# Mutating a minibinder against a bacterial TPP-binding domain protein

The target is a bacterial thiamine pyrophosphate enzyme N-terminal TPP-binding domain-containing protein.

Target sequence: MADCATNGITFCEGHFVVSSRKIVEALKQQNITHAIGVPDNGSAQIYERLRKESDIEVITVSREGEAFAVAAGLFVGGKKPVIIIQNTGFLESGDAFRGTVYNMKIPVVVFIGYRGFHNRDEHGKWVDSVASFLEPTLKAWSLPYKMLASDTDITSIDWAFQKSAETSLPSAVLLIGHAK

Starting binder: NYYADKVKELVKEALRLGLRELSDIRDFLAEKLKNDKTIQSVYLSSKGGFVYAQVTDKDGDTQIVAVPIR

All structures and binding changes described here are computational predictions, not laboratory observations.

1. S45T adds a methyl group to Ser45, which sits on the binder's first strand, hydrogen bonds to the backbone of target Gly14 and rests against Phe16. With S45T, predicted binding comes out far weaker than for the starting design. The model no longer places the binder reliably, perhaps because a branched side chain does not fit so close to the target's backbone. Ser45 stays.

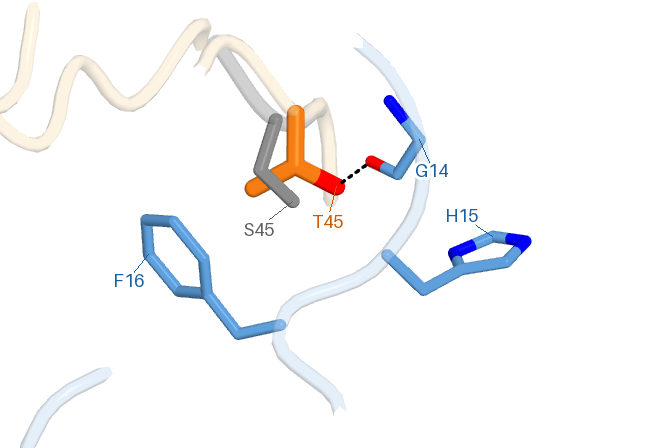
S45T, with the old side chain in gray, the new one in orange, and target Gly14, His15 and Phe16 in blue. Throughout, dashed lines are the polar contacts of just the one model drawn; some don't hold up in repeat predictions, and the text doesn't count them.

2. T62S trims Thr62, a third-strand residue that only grazes target Met147. Versus the starting design, the T62S variant is predicted to be the stronger binder, and it becomes the best design so far. Ser62 makes no lasting contact with the target, and binder Ile64 loses its contact with Met147, so the contacts do not explain the gain.

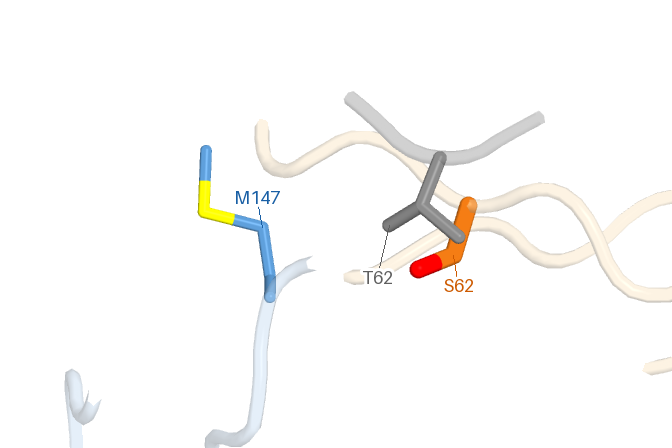
T62S beside target Met147.

3. K34D reverses the charge of Lys34, a binder loop residue that brushes target Asn7. Given K34D, the binder is expected to bind about as well as the best design so far. Asp34 forms a hydrogen bond with Asn7, but that bond may do little more than replace one to water. The mutation is not kept.

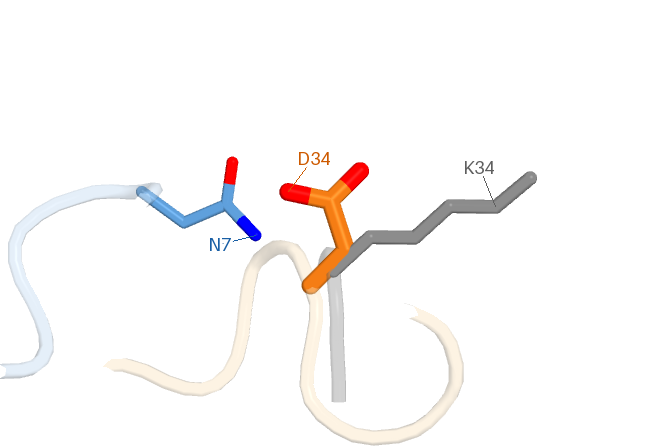
K34D beside target Asn7.

4. S41Y puts a large aromatic ring on the first strand, where Ser41 lies against target Thr10. Relative to the best design so far, S41Y makes for a poorer binder in the model and is dropped. Tyr41 still touches Thr10, reaches target Phe117 and Met147, and hydrogen bonds to Glu135. Making room for the ring may cost more than these extra contacts return.

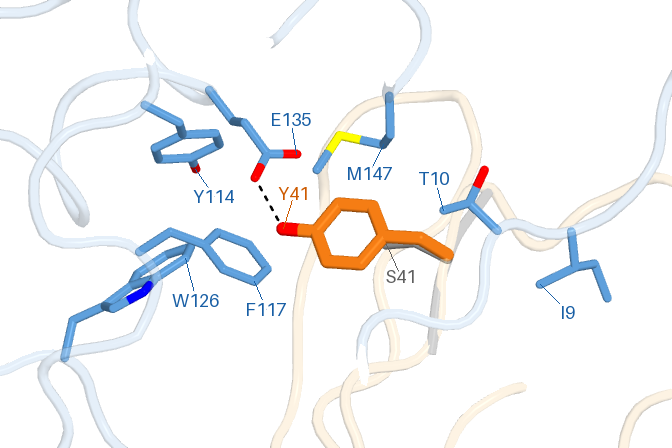
S41Y, with the old binder laid onto the new pose, near target Thr10, Phe117, Glu135 and Met147.

5. P68S replaces Pro68, which sits on the third strand in faint contact with target Glu122. With P68S, computed binding comes out about equal to that of the best design so far. Ser68 touches Glu122 just as lightly, suggesting that neither side chain contributes much. Pro68 stays.

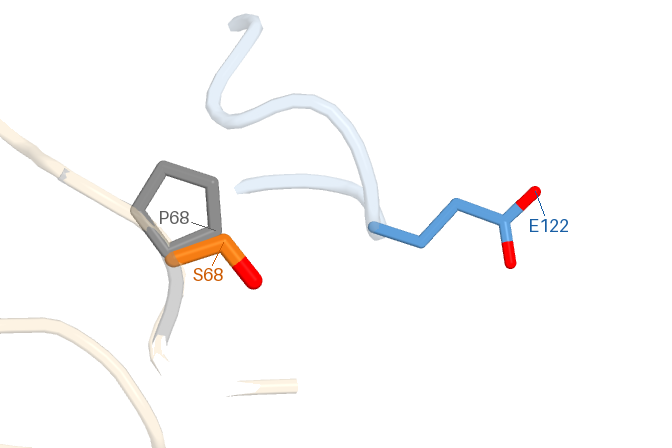
P68S beside target Glu122.

6. Y43S and F50L remove two aromatic rings. On the first strand, Tyr43 lies across target Cys12, Glu13, Gly14, Phe16, Ser150 and Thr152 and hydrogen bonds to the His15 backbone; on the second, Phe50 meets target Arg120 and Gly124. Versus the best design so far, this candidate is predicted to be much the weaker binder and is discarded. Ser43 only skims Cys12 and Gly14, and Leu50 keeps only Arg120. Binder Pro68 gains contact with target Gly124, but binder Arg26 loses its salt bridge to Glu13 and binder Ser45 its hydrogen bond to Gly14. Losing the broad ring contact at position 43 is a plausible cause, though the two mutations cannot be separated.

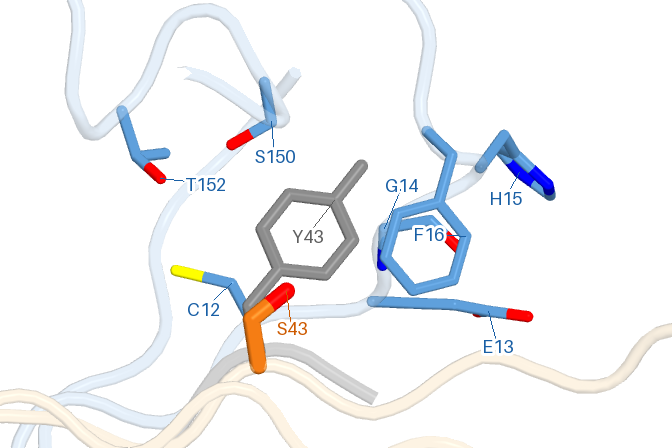
Y43S among target Cys12, Glu13, Gly14, Phe16 and Ser150.

7. R26Y changes Arg26 on the second helix, which leans on target Phe11 and forms a salt bridge with Glu13. Given R26Y, the binder is expected to bind far worse than the best design so far. Tyr26 keeps the Phe11 contact but has no positive charge to pair with Glu13, which probably explains the loss. Arg26 stays.

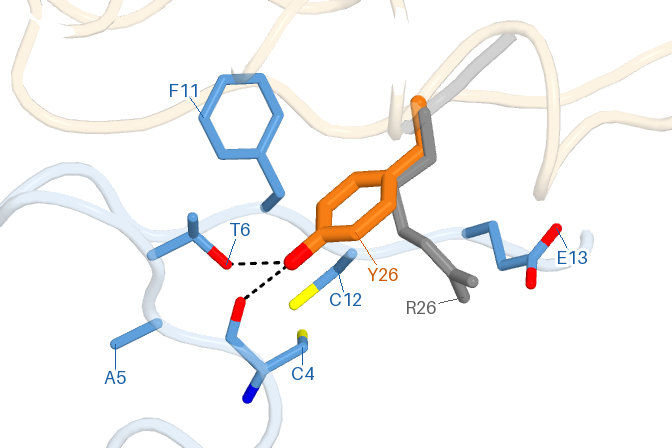
R26Y near target Thr6, Phe11 and Glu13.

8. L44V and Y52E alter neighboring strands. Binder Leu44 makes backbone hydrogen bonds with target Cys12 and Gly14, while binder Tyr52 nestles among target Phe16, Phe117, His118 and Arg120. Relative to the best design so far, the pair makes a far poorer binder in the model, and neither is kept. No reliable bound arrangement emerges. Glutamate likely suits that largely aromatic patch badly, and valine may disturb the strand pairing, so either or both could be responsible.

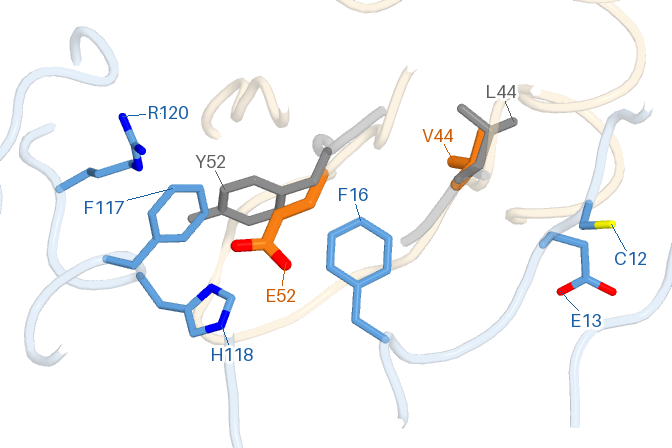
Y52E and L44V near target Cys12, Phe16, Phe117, His118 and Arg120.

9. Q54K puts a positive charge on the second strand, where Gln54 hydrogen bonds to target Asp153. With Q54K, predicted binding comes out stronger than for the best design so far, and the mutation is carried forward with T62S. Lys54 forms a salt bridge with Asp153 and also lies against target Ala149. The likely benefit is that a neutral hydrogen bond becomes a charge pair, with some added packing from lysine's long chain.

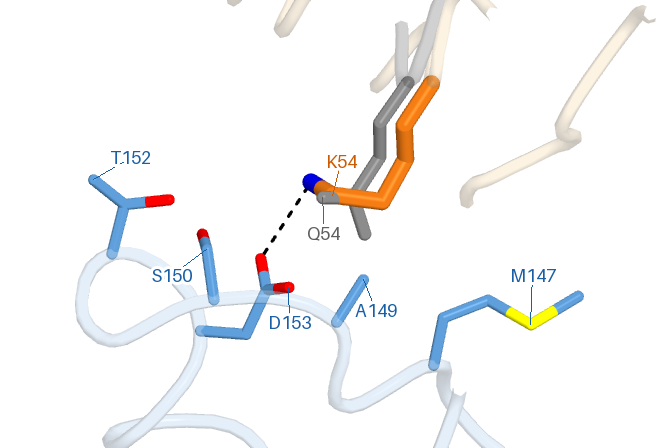
Q54K near target Ala149 and Asp153.

10. Y43F removes only the hydroxyl of Tyr43, the binder residue that covers target Cys12, Glu13, Gly14, Phe16 and Ser150 and hydrogen bonds to the His15 backbone. Versus the best design so far, the Y43F variant is predicted to be the stronger binder and takes its place. Phe43 keeps that packing without the hydrogen bond. The ring seems to be what matters, and the hydroxyl may cost more to strip of water than its bond repays.

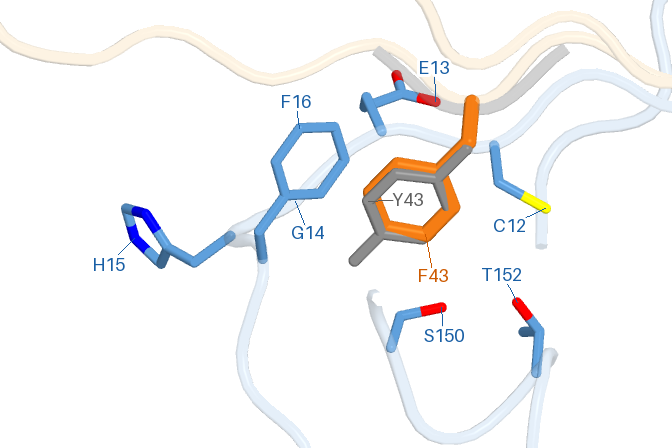
Y43F among target Cys12, Glu13, Gly14, His15, Phe16 and Ser150.

11. R26V and Y52K come together. Binder Arg26 touches target Phe11 and pairs with Glu13, and binder Tyr52 contacts target Phe16, Phe117, His118 and Arg120. Given both mutations, the binder is expected to bind far worse than the best design so far, so they are dropped. The model finds no convincing complex. Valine cannot form the salt bridge, and lysine trades a ring for a positive charge near target Arg120; both could hurt, in unknown proportions.

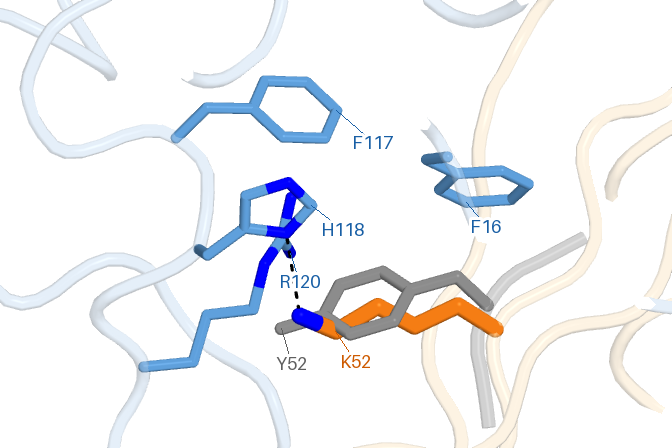
Y52K among target Phe16, Phe117, His118 and Arg120.

12. A66P introduces proline on the third strand, where Ala66 sits against target Arg120. Relative to the best design so far, A66P gives a roughly equivalent binder in the model. Pro66 keeps the Arg120 contact. Proline often disrupts strands, but here either compact nonpolar residue appears to serve. Ala66 stays.

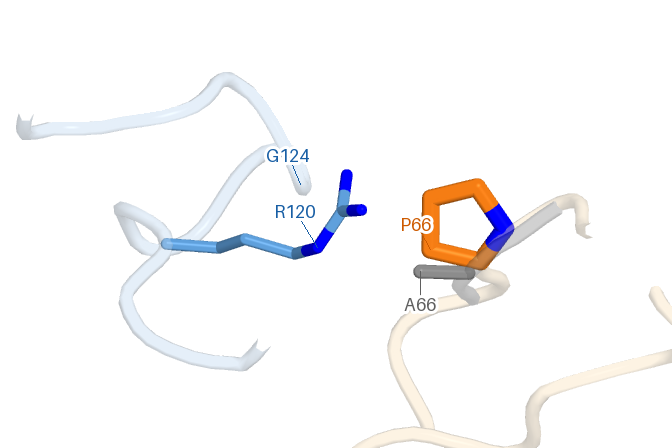
A66P near target Arg120 and Gly124.

13. K34Y and V42W add two bulky rings. Binder Lys34 grazes target Asn7, while Val42 on the first strand pairs its backbone with target Thr10 and Cys12 and touches Phe11. With both mutations, predicted binding comes out far weaker than for the best design so far, and neither is kept. Tyr34 brushes target Ile9 and Trp42 retains valine's contacts, but the binder shifts: its Leu29 loses target Phe11 and its Ile39 loses target Ile9. Tryptophan may crowd this hydrophobic cluster, although it is not tested alone.

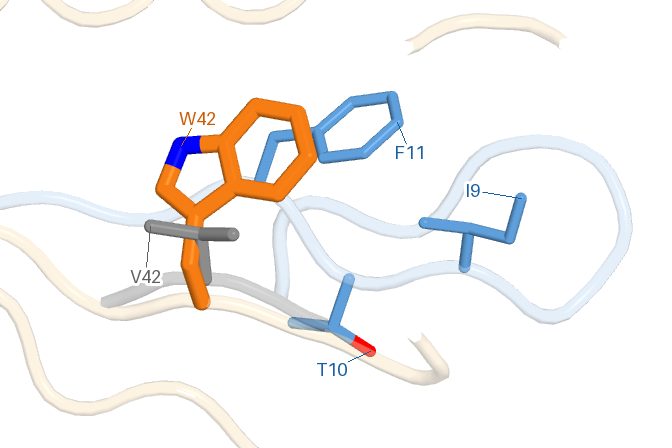
V42W beside target Ile9, Thr10 and Phe11.

14. K47E reverses the charge of Lys47, a first-strand residue resting on target His118. Versus the best design so far, the K47E variant is predicted to be about as good a binder and is not adopted. Glu47 keeps the contact and adds a hydrogen bond to His118, while binder Phe43 picks up target His15. This spot seems to accept a long polar side chain of either charge.

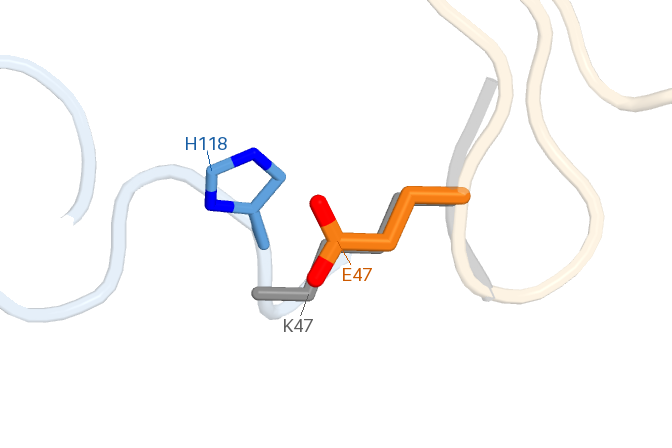
K47E beside target His118.

15. D27L swaps an acid for a hydrophobic residue on the second helix, where Asp27 has no consistent contact with the target. Given D27L, the binder is expected to bind much like the best design so far. Leu27 does not engage the target either, so its hydrophobic surface probably goes unused. Asp27 stays.

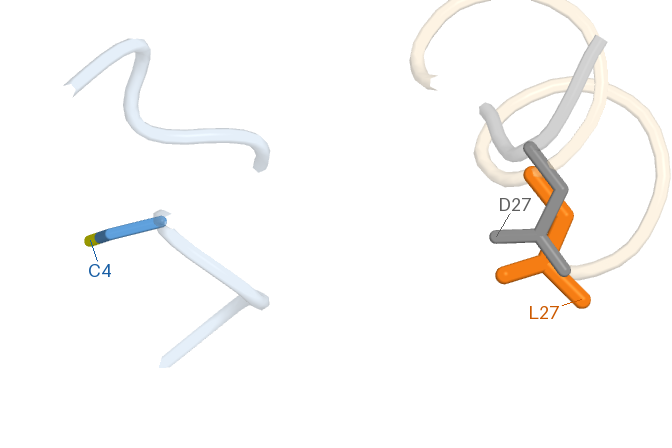
D27L with target Cys4.

16. K58L replaces Lys58, a binder loop residue with no lasting hold on the target. Relative to the best design so far, K58L makes an essentially equivalent binder in the model. Leu58 finds no partner on the target, which likely explains the lack of effect, and it is not kept.

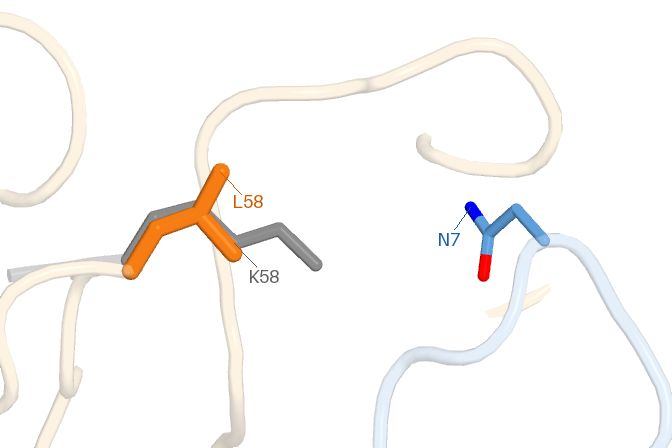
K58L with target Asn7.

17. V65T and V67A change two third-strand valines, neither in stable contact with the target. With this pair, predicted binding comes out stronger than for the best design so far, and both are kept. Thr65 and Ala67 make no stable contact either, so the gain has no direct explanation and cannot be assigned to one mutation. They might adjust how the strand presents binder Ile64 and Ala66.

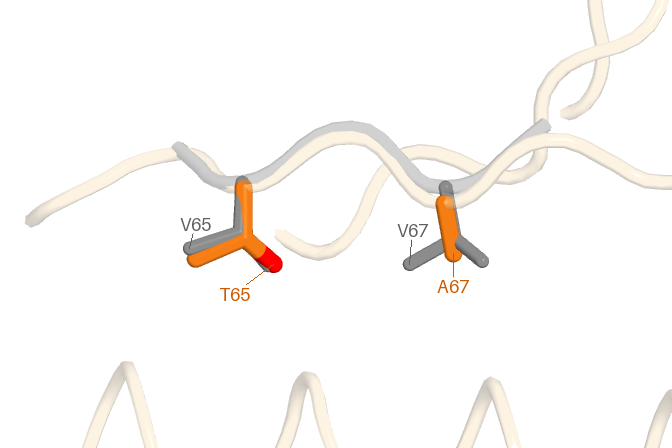
V65T and V67A, with no target residue close enough to draw.

18. D57N removes the charge of Asp57, a second-strand residue that makes no persistent contact with the target. Versus the best design so far, the D57N variant is predicted to be a far weaker binder and is rejected. The model cannot settle on a bound position. Interface contacts do not explain this; the aspartate may help hold the binder's adjoining loop in shape.

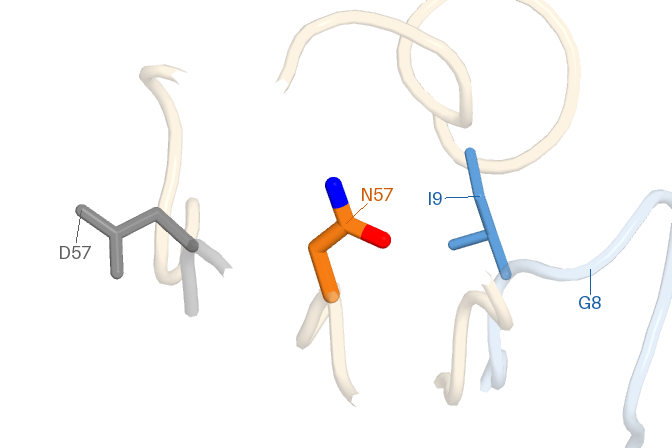
D57N, with the variant laid onto the earlier design's pose, near target Gly8 and Ile9.

The best design overall carries Y43F, Q54K, T62S, V65T and V67A. It is predicted to bind far better than the starting design, with a confidently modeled interface.

Final binder: NYYADKVKELVKEALRLGLRELSDIRDFLAEKLKNDKTIQSVFLSSKGGFVYAKVTDKDGDSQITAAPIR

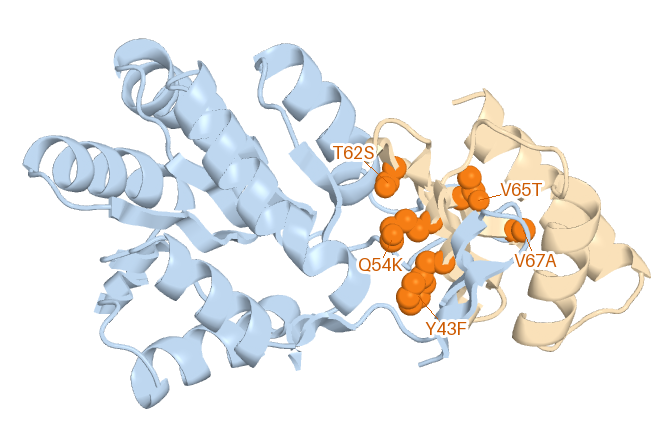
The final complex, with the target in pale blue, the binder in pale orange and the side chains that differ from the start as orange spheres.

The predictions favor a binder whose first strand pairs with the target's backbone, joining binder Gln40, Val42 and Leu44 to target Thr10, Cys12 and Gly14. Along that strand, they prefer serine at 41 and 45 and phenylalanine at 43. Binder Leu29, Ala30 and Val42 provide modest hydrophobic side chains around target Phe11. On the other strands, the best design keeps aromatic Tyr52 and aliphatic Ile64 against target Phe16 and Phe117, and binder Phe50 against target Arg120. Positive charges are favored opposite two target acids: binder Arg26 for Glu13 and binder Lys54 for Asp153.

The predictions argue against extra bulk at binder positions 41 and 45, losing the charge at 26, and changing Asp57 to asparagine. Tryptophan at 42 and non-aromatic residues at 43, 50 or 52 also look risky, though that evidence comes only from paired mutations. The single mutations at 27, 34, 47, 58, 66 and 68 change little, even when they add a hydrogen bond. In the model, a close fit and matched charges serve better than simply adding contacts.